The target is the CdiA-CT RNase A domain-containing protein from Bacillus.

Target sequence: MKRHVGKTDEELSQRLKKDLKITGSSTFKDRATAEKVASEVLKDPKNIKKVEKWLSDPKSRPTLALRYKGNGDVLGRSIERGSNTAEDVTNAKIVLKKGKDGEYILTGYPIK

Starting antibody Fv, numbered sequentially along each chain: VH: EVQLQESGPSLVKPSQTLSLTCSVTGDYDPYSSVSWIRKFPGNKLEYMGYIFFEVIALYHPSLKSRISITRDTSKNQHYLQLSSVTTEDTATYYCANKGLKYWGEGTLVTVSA VL: DIVLTQSPATLSVTPGDSVSLSCRASQSVYDKLHWYQQKSHESPRLLIKYASTLLSGIPSRFSGSGSGTDFTLSINSVETEDFGMYFCQQSYSSIKTFGGGTKLEIK

The two are predicted to dock like this:
Amino acid sequence: MKRHVGKTDEELSQRLKKDLKITGSSTFKDRATAEKVASEVLKDPKNIKKVEKWLSDPKSRPTLALRYKGNGDVLGRSIERGSNTAEDVTNAKIVLKKGKDGEYILTGYPIK
Amino acid sequence: EVQLQESGPSLVKPSQTLSLTCSVTGDYDPYSSVSWIRKFPGNKLEYMGYIFFEVIALYHPSLKSRISITRDTSKNQHYLQLSSVTTEDTATYYCANKGLKYWGEGTLVTVSA
Amino acid sequence: DIVLTQSPATLSVTPGDSVSLSCRASQSVYDKLHWYQQKSHESPRLLIKYASTLLSGIPSRFSGSGSGTDFTLSINSVETEDFGMYFCQQSYSSIKTFGGGTKLEIK
């Protein structure tokens, strides 16, 4: 999650230039926002059911993406590939991974 | 290094709810998981389930109808509740970290009339 | 459930003997098989993770091998402190299972 926290618009633009496979670059405005989003995603009953199903199946994919629908509050900024300007974003994704020593949050980032 | 310690009553009557606490100290991840394992007379180990990511728990299918694993991250404590116990639930109960590398000392719970 | 079958159930040896303990899984668990020691009145102690990786602080006389369904824990030159129970455990499933154990005892 560190790569998606507290980045400037210039850093977002530089990431798009370095990684041509991504469709956008985004950052949470601060660590407290990122942590609040992760906690709310993992307490949502719909997401809890998805995680339970994902983990109960040893053959499921190694990662699981969970969507956070915000309430309109700004979570951070994002630059889409092909755009010159960053914009405020209010939603997010949290990605979980099955690790060797247990499950963990692989990454998270705000989105439109 | 993580340290874990089980606590709770050592004697429970049949049909009651067994309630145990696992206290965790040391360097830890706030999203770290805790597992509960029990050892029956005769040296058989059973993995009961675990909790992770705040409130998400997975349970052994045979226990799912009567087990609850919860936690209080502010106290760094985890809780096991097992309802409707019988004498077959007599065992030493352990809590352990997610990799099952660090274990508590274990607490013997006897279910007897 | 993935069943782990350990053999022998009991192994009686003299200190200095070398021994091998077997664990067989009812289906492939790949390398996700781990070995524990439990002495009387103690908690289980992780010895080997992922079939063959010796944990820090565990004596080098312990080693593990195998993959898939057949796994072995070897102790080269048993010491008096090694007597106790040995369990295998699989982590391929999120709900782990343990083998029935092998008791290593003095002859």

All structures and changes in binding described here are predictions, not measurements.

Q: What does heavy p.Tyr31Leu/p.Leu58Tyr do to the starting design?

A: It is predicted to weaken binding greatly. Originally, heavy Tyr31 rests on target Ile105, and heavy Leu58 lies against Glu52 and Leu55 of a target helix. Tyrosine may be too bulky there, but the variant cannot be placed reliably on the target, so its contacts are unknown. The starting design remains the current lead.

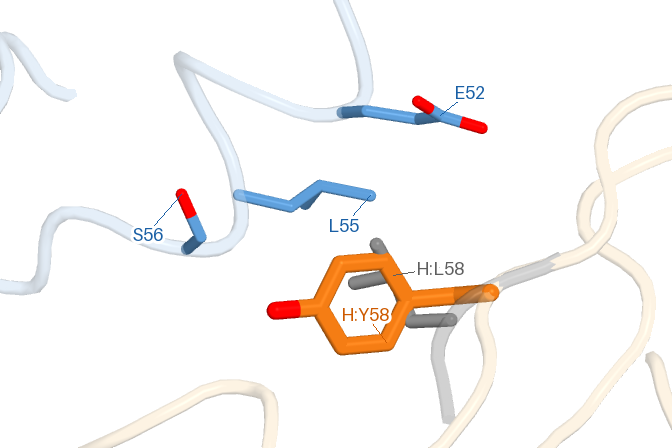
Heavy p.Leu58Tyr is shown with the old side chain in gray, the new one in orange, and target Glu52, Leu55 and Ser56 in blue. Throughout, dashed lines are the polar contacts of just the one model drawn; the description keeps to bonds found in a majority of the models.

Q: How does heavy p.Leu58Phe fare with light p.Tyr92Phe?

A: The modelled interaction gets weaker. Heavy Phe58 still meets target Glu52 and Leu55, and light Phe92 still meets target Pro58. However, light Ser94 loses its hydrogen bond to the backbone of target Leu55, and heavy Phe52 takes over target Leu96 and Tyr104 from heavy Phe53. The larger side chain at heavy 58 may shift the fit.

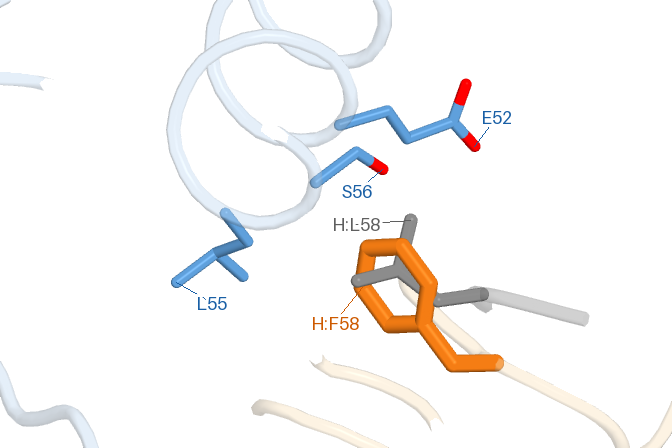
Heavy p.Leu58Phe appears beside target Glu52, Leu55 and Ser56.

Q: What follows from heavy p.Phe52Met with light p.Tyr92Arg?

A: This variant is predicted to bind far more weakly, and no dependable complex emerges. In the current lead, heavy Phe52 touches target Val51, Leu55 and Glu103, while light Tyr92 covers target Pro58. Flexible side chains may be poor substitutes for these flat rings.

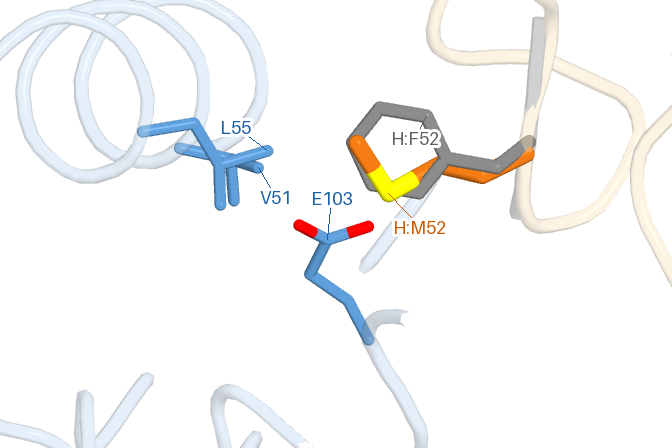
Heavy p.Phe52Met is drawn with target Val51, Leu55 and Glu103.

Q: What about two acidic replacements, heavy p.Ile56Glu and light p.Tyr92Asp?

A: The modelled interface deteriorates sharply. Heavy Ile56 normally sits against target Ile48 and Val51, which, like target Pro58 beside light 92, offer a carboxylate nothing in return for shedding water. That explanation is an inference, since the variant's position on the target is uncertain.

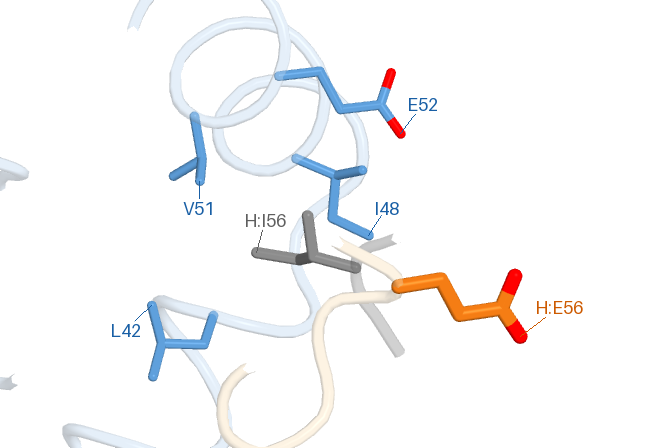
Heavy p.Ile56Glu is shown near target Leu42, Ile48, Val51 and Glu52.

Q: How does heavy p.Tyr31His/p.Ala57Gly compare?

A: It underperforms in silico. Heavy His31 does not keep the tyrosine's contact with target Ile105, and heavy Gly57, like the alanine, only grazes target Glu52. The light chain gains contacts, but heavy Phe53 leaves target Leu96 and Tyr104, so lost hydrophobic packing may outweigh those gains.

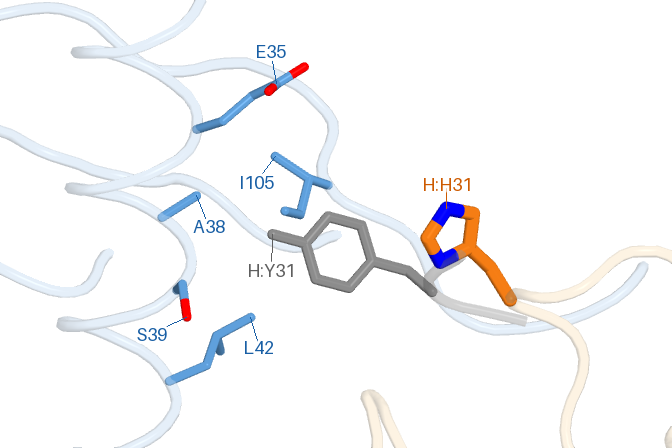
Heavy p.Tyr31His appears with target Glu35, Ala38, Ser39, Leu42 and Ile105.

Q: What is the effect of heavy p.Tyr31Glu/p.Leu58Ile?

A: The pair is predicted to weaken binding. Heavy Ile58 preserves the contacts with target Glu52 and Leu55, whereas heavy Glu31 gives up target Ile105 and finds no lasting partner. Heavy Phe53 also loses target Leu96. A charge probably suits Ile105 less than a ring does, though neither replacement is tested alone.

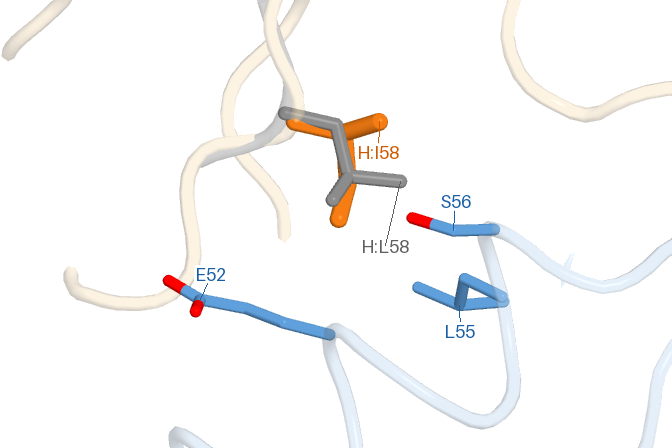
Heavy p.Leu58Ile is drawn beside target Glu52, Leu55 and Ser56.

Q: What happens with heavy p.Glu54Gly/p.Ala57Leu?

A: The modelled interaction gets much weaker, with no trustworthy arrangement to inspect. Glycine removes an acidic side chain lying against target Lys43, and leucine adds bulk where heavy Ala57 only brushes target Glu52. Either could unsettle CDR-H2, the loop supplying most of the contacts.

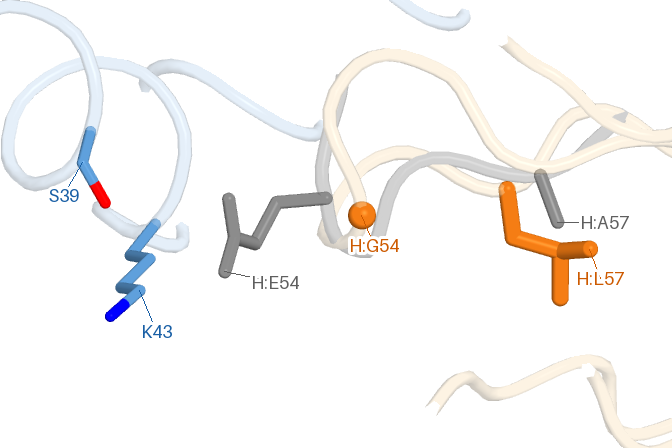
Heavy p.Glu54Gly/p.Ala57Leu is shown with target Ser39 and Lys43.

Q: How does the interface respond to heavy p.Tyr50Val/p.Phe53Leu?

A: The modelled interface deteriorates. Heavy Tyr50 touches and hydrogen-bonds to target Glu103, and valine does neither. Heavy Leu53 retains target Leu42, Leu96 and Tyr104 but drops Glu103 and Ile105. Both smaller side chains seem to lack the reach of the rings.

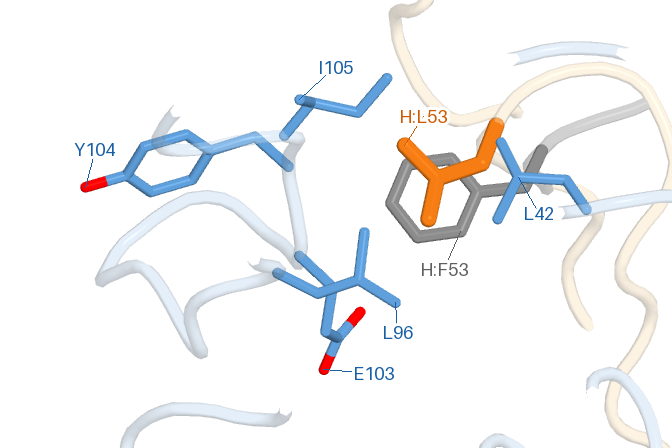
Heavy p.Phe53Leu appears among target Leu42, Leu96, Glu103, Tyr104 and Ile105.

Q: What comes of heavy p.Pro30Lys/p.Val34Trp?

A: The variant is predicted to bind more tightly. Neither original CDR-H1 residue holds a target contact. Heavy Lys30 now just skims target Glu35 and Ser39, and heavy Trp34 has no stable target partner. The benefit may be indirect, as heavy Lys98 trades contact with target Asp101 for a salt bridge to target Glu103. Both replacements enter the current lead.

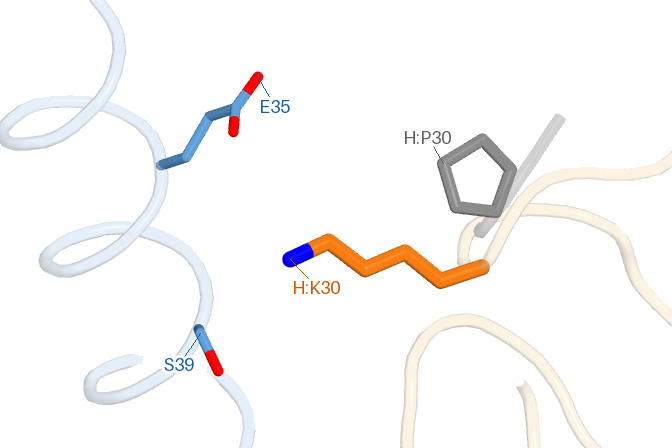
Heavy p.Pro30Lys is drawn with target Glu35 and Ser39.

Q: What does heavy p.Ser32Asp/p.Ser33Ala do on this background?

A: It is predicted to weaken binding substantially. Heavy Asp32, like the serine, has no settled contact, and heavy Ala33 loses a faint touch on target Glu103. Heavy Tyr31 and Phe53 also let go of target Ile105 and Glu103, respectively, and heavy Glu54 loses a hydrogen bond to target Ser39. The disturbance appears to spread across CDR-H1 and CDR-H2.

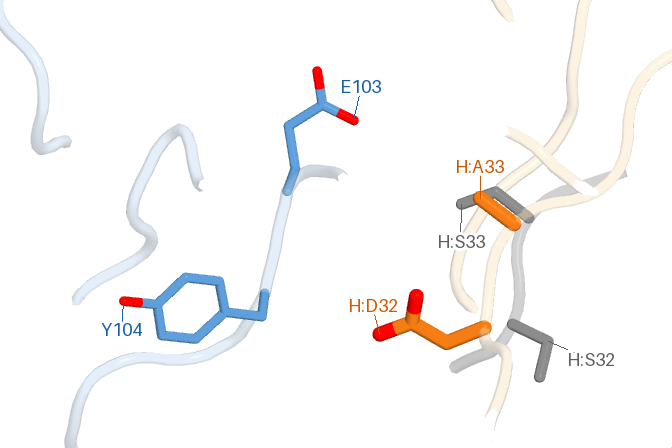
Heavy p.Ser32Asp/p.Ser33Ala is shown beside target Glu103 and Tyr104.

Q: How does heavy p.Ser32Asp/p.Lys98Asn fare?

A: The modelled interface improves, making this the current lead. Heavy Asp32 now lies against target Tyr104 and hydrogen-bonds to the backbone of target Ile105. In CDR-H3, heavy Asn98 touches target Gly102 and replaces the salt bridge to target Glu103 with a hydrogen bond. Heavy Ser33 bonds to that glutamate's backbone, although heavy Tyr50 loses its own bond to the residue. Because the previous variant also has heavy Asp32, its value probably depends on keeping heavy Ser33, adding heavy Asn98, or both.

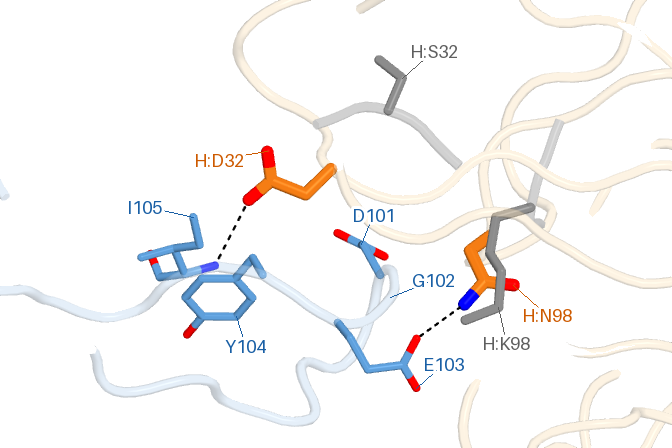
Heavy p.Ser32Asp/p.Lys98Asn appears with target Asp101 through Ile105.

Q: What about heavy p.Glu54Asn with light p.Tyr50Glu?

A: The variant underperforms badly in silico. Heavy Glu54 forms a hydrogen bond with target Ser39 and a salt bridge with target Lys43, and the shorter, neutral asparagine keeps neither. Light Tyr50 leans on target Lys100, which glutamate scarcely reaches despite its complementary charge.

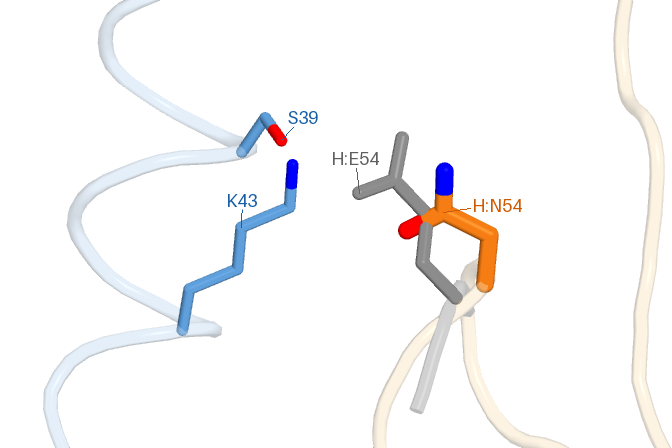
Heavy p.Glu54Asn is drawn near target Ser39 and Lys43.

Q: What results from heavy p.Leu58Trp with light p.Tyr92Trp?

A: Binding is predicted to weaken severely. The large indole rings may not fit where heavy Leu58 meets target Glu52 and Leu55 and light Tyr92 meets target Pro58, but there is no reliable structure to confirm crowding.

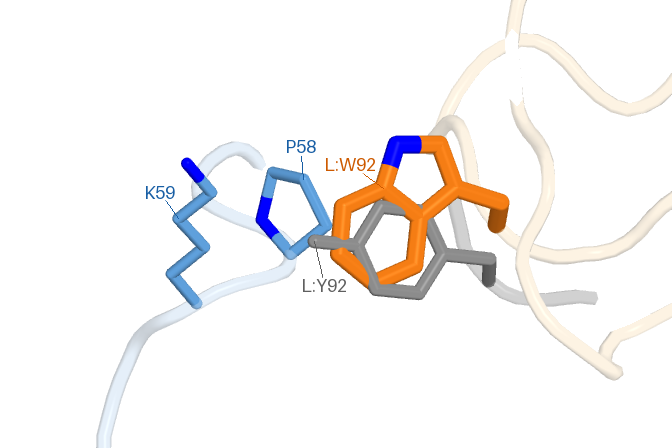
Light p.Tyr92Trp is shown with target Pro58 and Lys59.

Q: How does heavy p.Tyr31Leu behave with light p.Ser93Met?

A: The modelled interaction gets stronger, and both replacements join the current lead. Neither outgoing residue has a persistent contact at this stage. Light Met93 adds nonpolar packing against target Pro58, while heavy Leu31 lightly brushes target Asp101 and Tyr104. Nearby, heavy Lys30 reaches target Tyr104, and heavy Asp32 and Ser33 form backbone-to-backbone hydrogen bonds with target Glu103. A better-seated CDR-H1 may offset some lost CDR-H2 packing, though the two replacements' contributions cannot be separated.

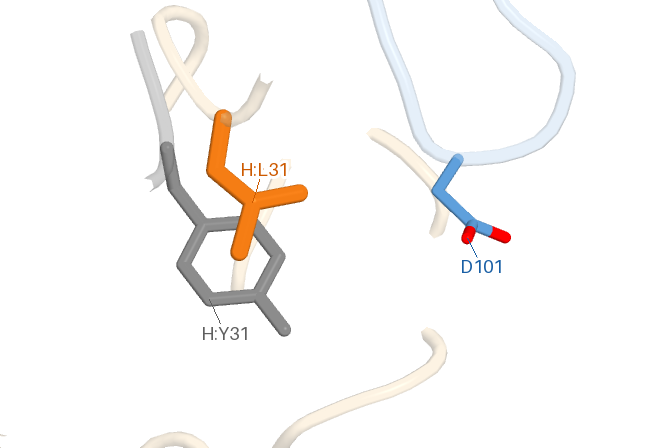
Heavy p.Tyr31Leu appears beside target Asp101.

Q: What is the effect of heavy p.Tyr50Arg/p.Phe53Met?

A: This variant is predicted to bind more weakly. Heavy Arg50 exchanges contact with target Leu55 for a salt bridge to target Glu103, and heavy Met53 keeps target Leu42 and Ile105 but loses Ser39. Heavy Asp32 and Ser33 lose their bonds to the backbone of target Glu103, which may cost more than the charge pair provides.

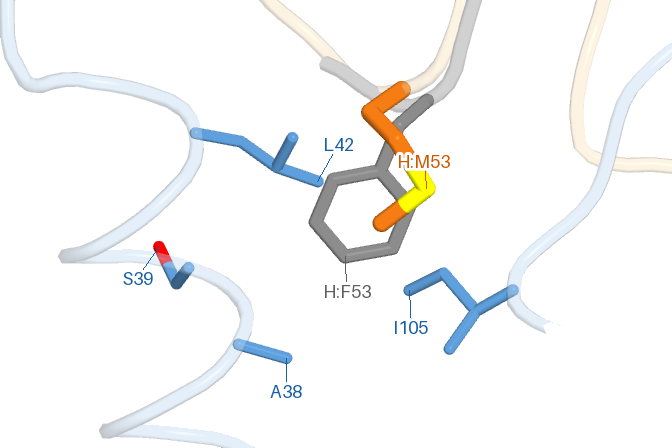
Heavy p.Phe53Met is drawn with target Ala38, Ser39, Leu42 and Ile105.

Q: What happens with heavy p.Glu54Phe and light p.Tyr30Phe?

A: The pair underperforms in silico. Heavy Phe54 still touches target Ser39 and Lys43 but cannot supply the glutamate's hydrogen bond or salt bridge. Light Phe30 loses a marginal contact with target Lys59. Packing alone appears insufficient at heavy 54.

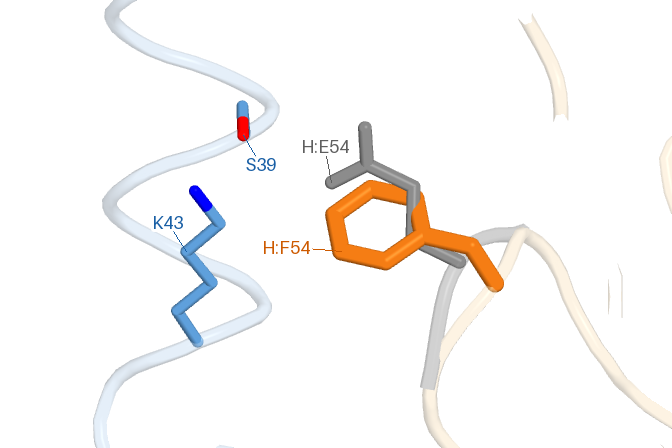
Heavy p.Glu54Phe is shown beside target Ser39 and Lys43.

The best design overall carries heavy p.Pro30Lys/p.Tyr31Leu/p.Ser32Asp/p.Val34Trp/p.Lys98Asn and light p.Ser93Met. It is predicted to bind far more tightly than the start, through a confidently modelled interface.

Final sequence: VH: EVQLQESGPSLVKPSQTLSLTCSVTGDYDKLDSWSWIRKFPGNKLEYMGYIFFEVIALYHPSLKSRISITRDTSKNQHYLQLSSVTTEDTATYYCANNGLKYWGEGTLVTVSA VL: DIVLTQSPATLSVTPGDSVSLSCRASQSVYDKLHWYQQKSHESPRLLIKYASTLLSGIPSRFSGSGSGTDFTLSINSVETEDFGMYFCQQSYMSIKTFGGGTKLEIK

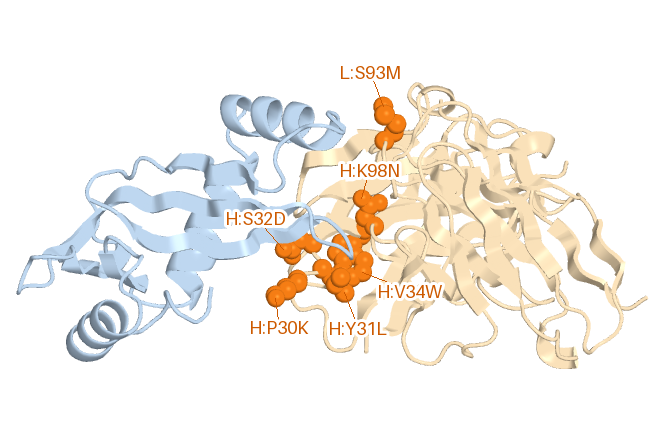
The final complex is shown with the target in pale blue, the binder in pale orange, and side chains that differ from the start as orange spheres.

For this target, the predictions favor a hydrophobic core in CDR-H2. Aromatic heavy Phe52 and Phe53 together cover target Leu42, Val51, Leu96, Tyr104 and Ile105. Heavy Tyr50 and the aliphatic heavy Val55, Ile56 and Leu58 line the target helix bearing Ile48 and Leu55. At the edges, the models prefer glutamate at heavy 54 for target Ser39 and Lys43, and light Tyr92 and Met93 against target Pro58.

They also favor polar partners along target Asp101 to Ile105. Heavy Asp32 and Ser33 bond to that stretch's backbone, and heavy Asn98 bonds to target Glu103. Target Asp101 makes hydrogen bonds with heavy Asn97 and Gly99 and salt bridges with heavy Lys101 and light Lys49.

Since every variant pairs two replacements, the warnings are tentative. The predictions argue against aromatic bulk at heavy 58, charge at heavy 56 or light 92, and removing the heavy Ser33 hydroxyl, the heavy Glu54 carboxylate or the rings at heavy 50, 52 and 53.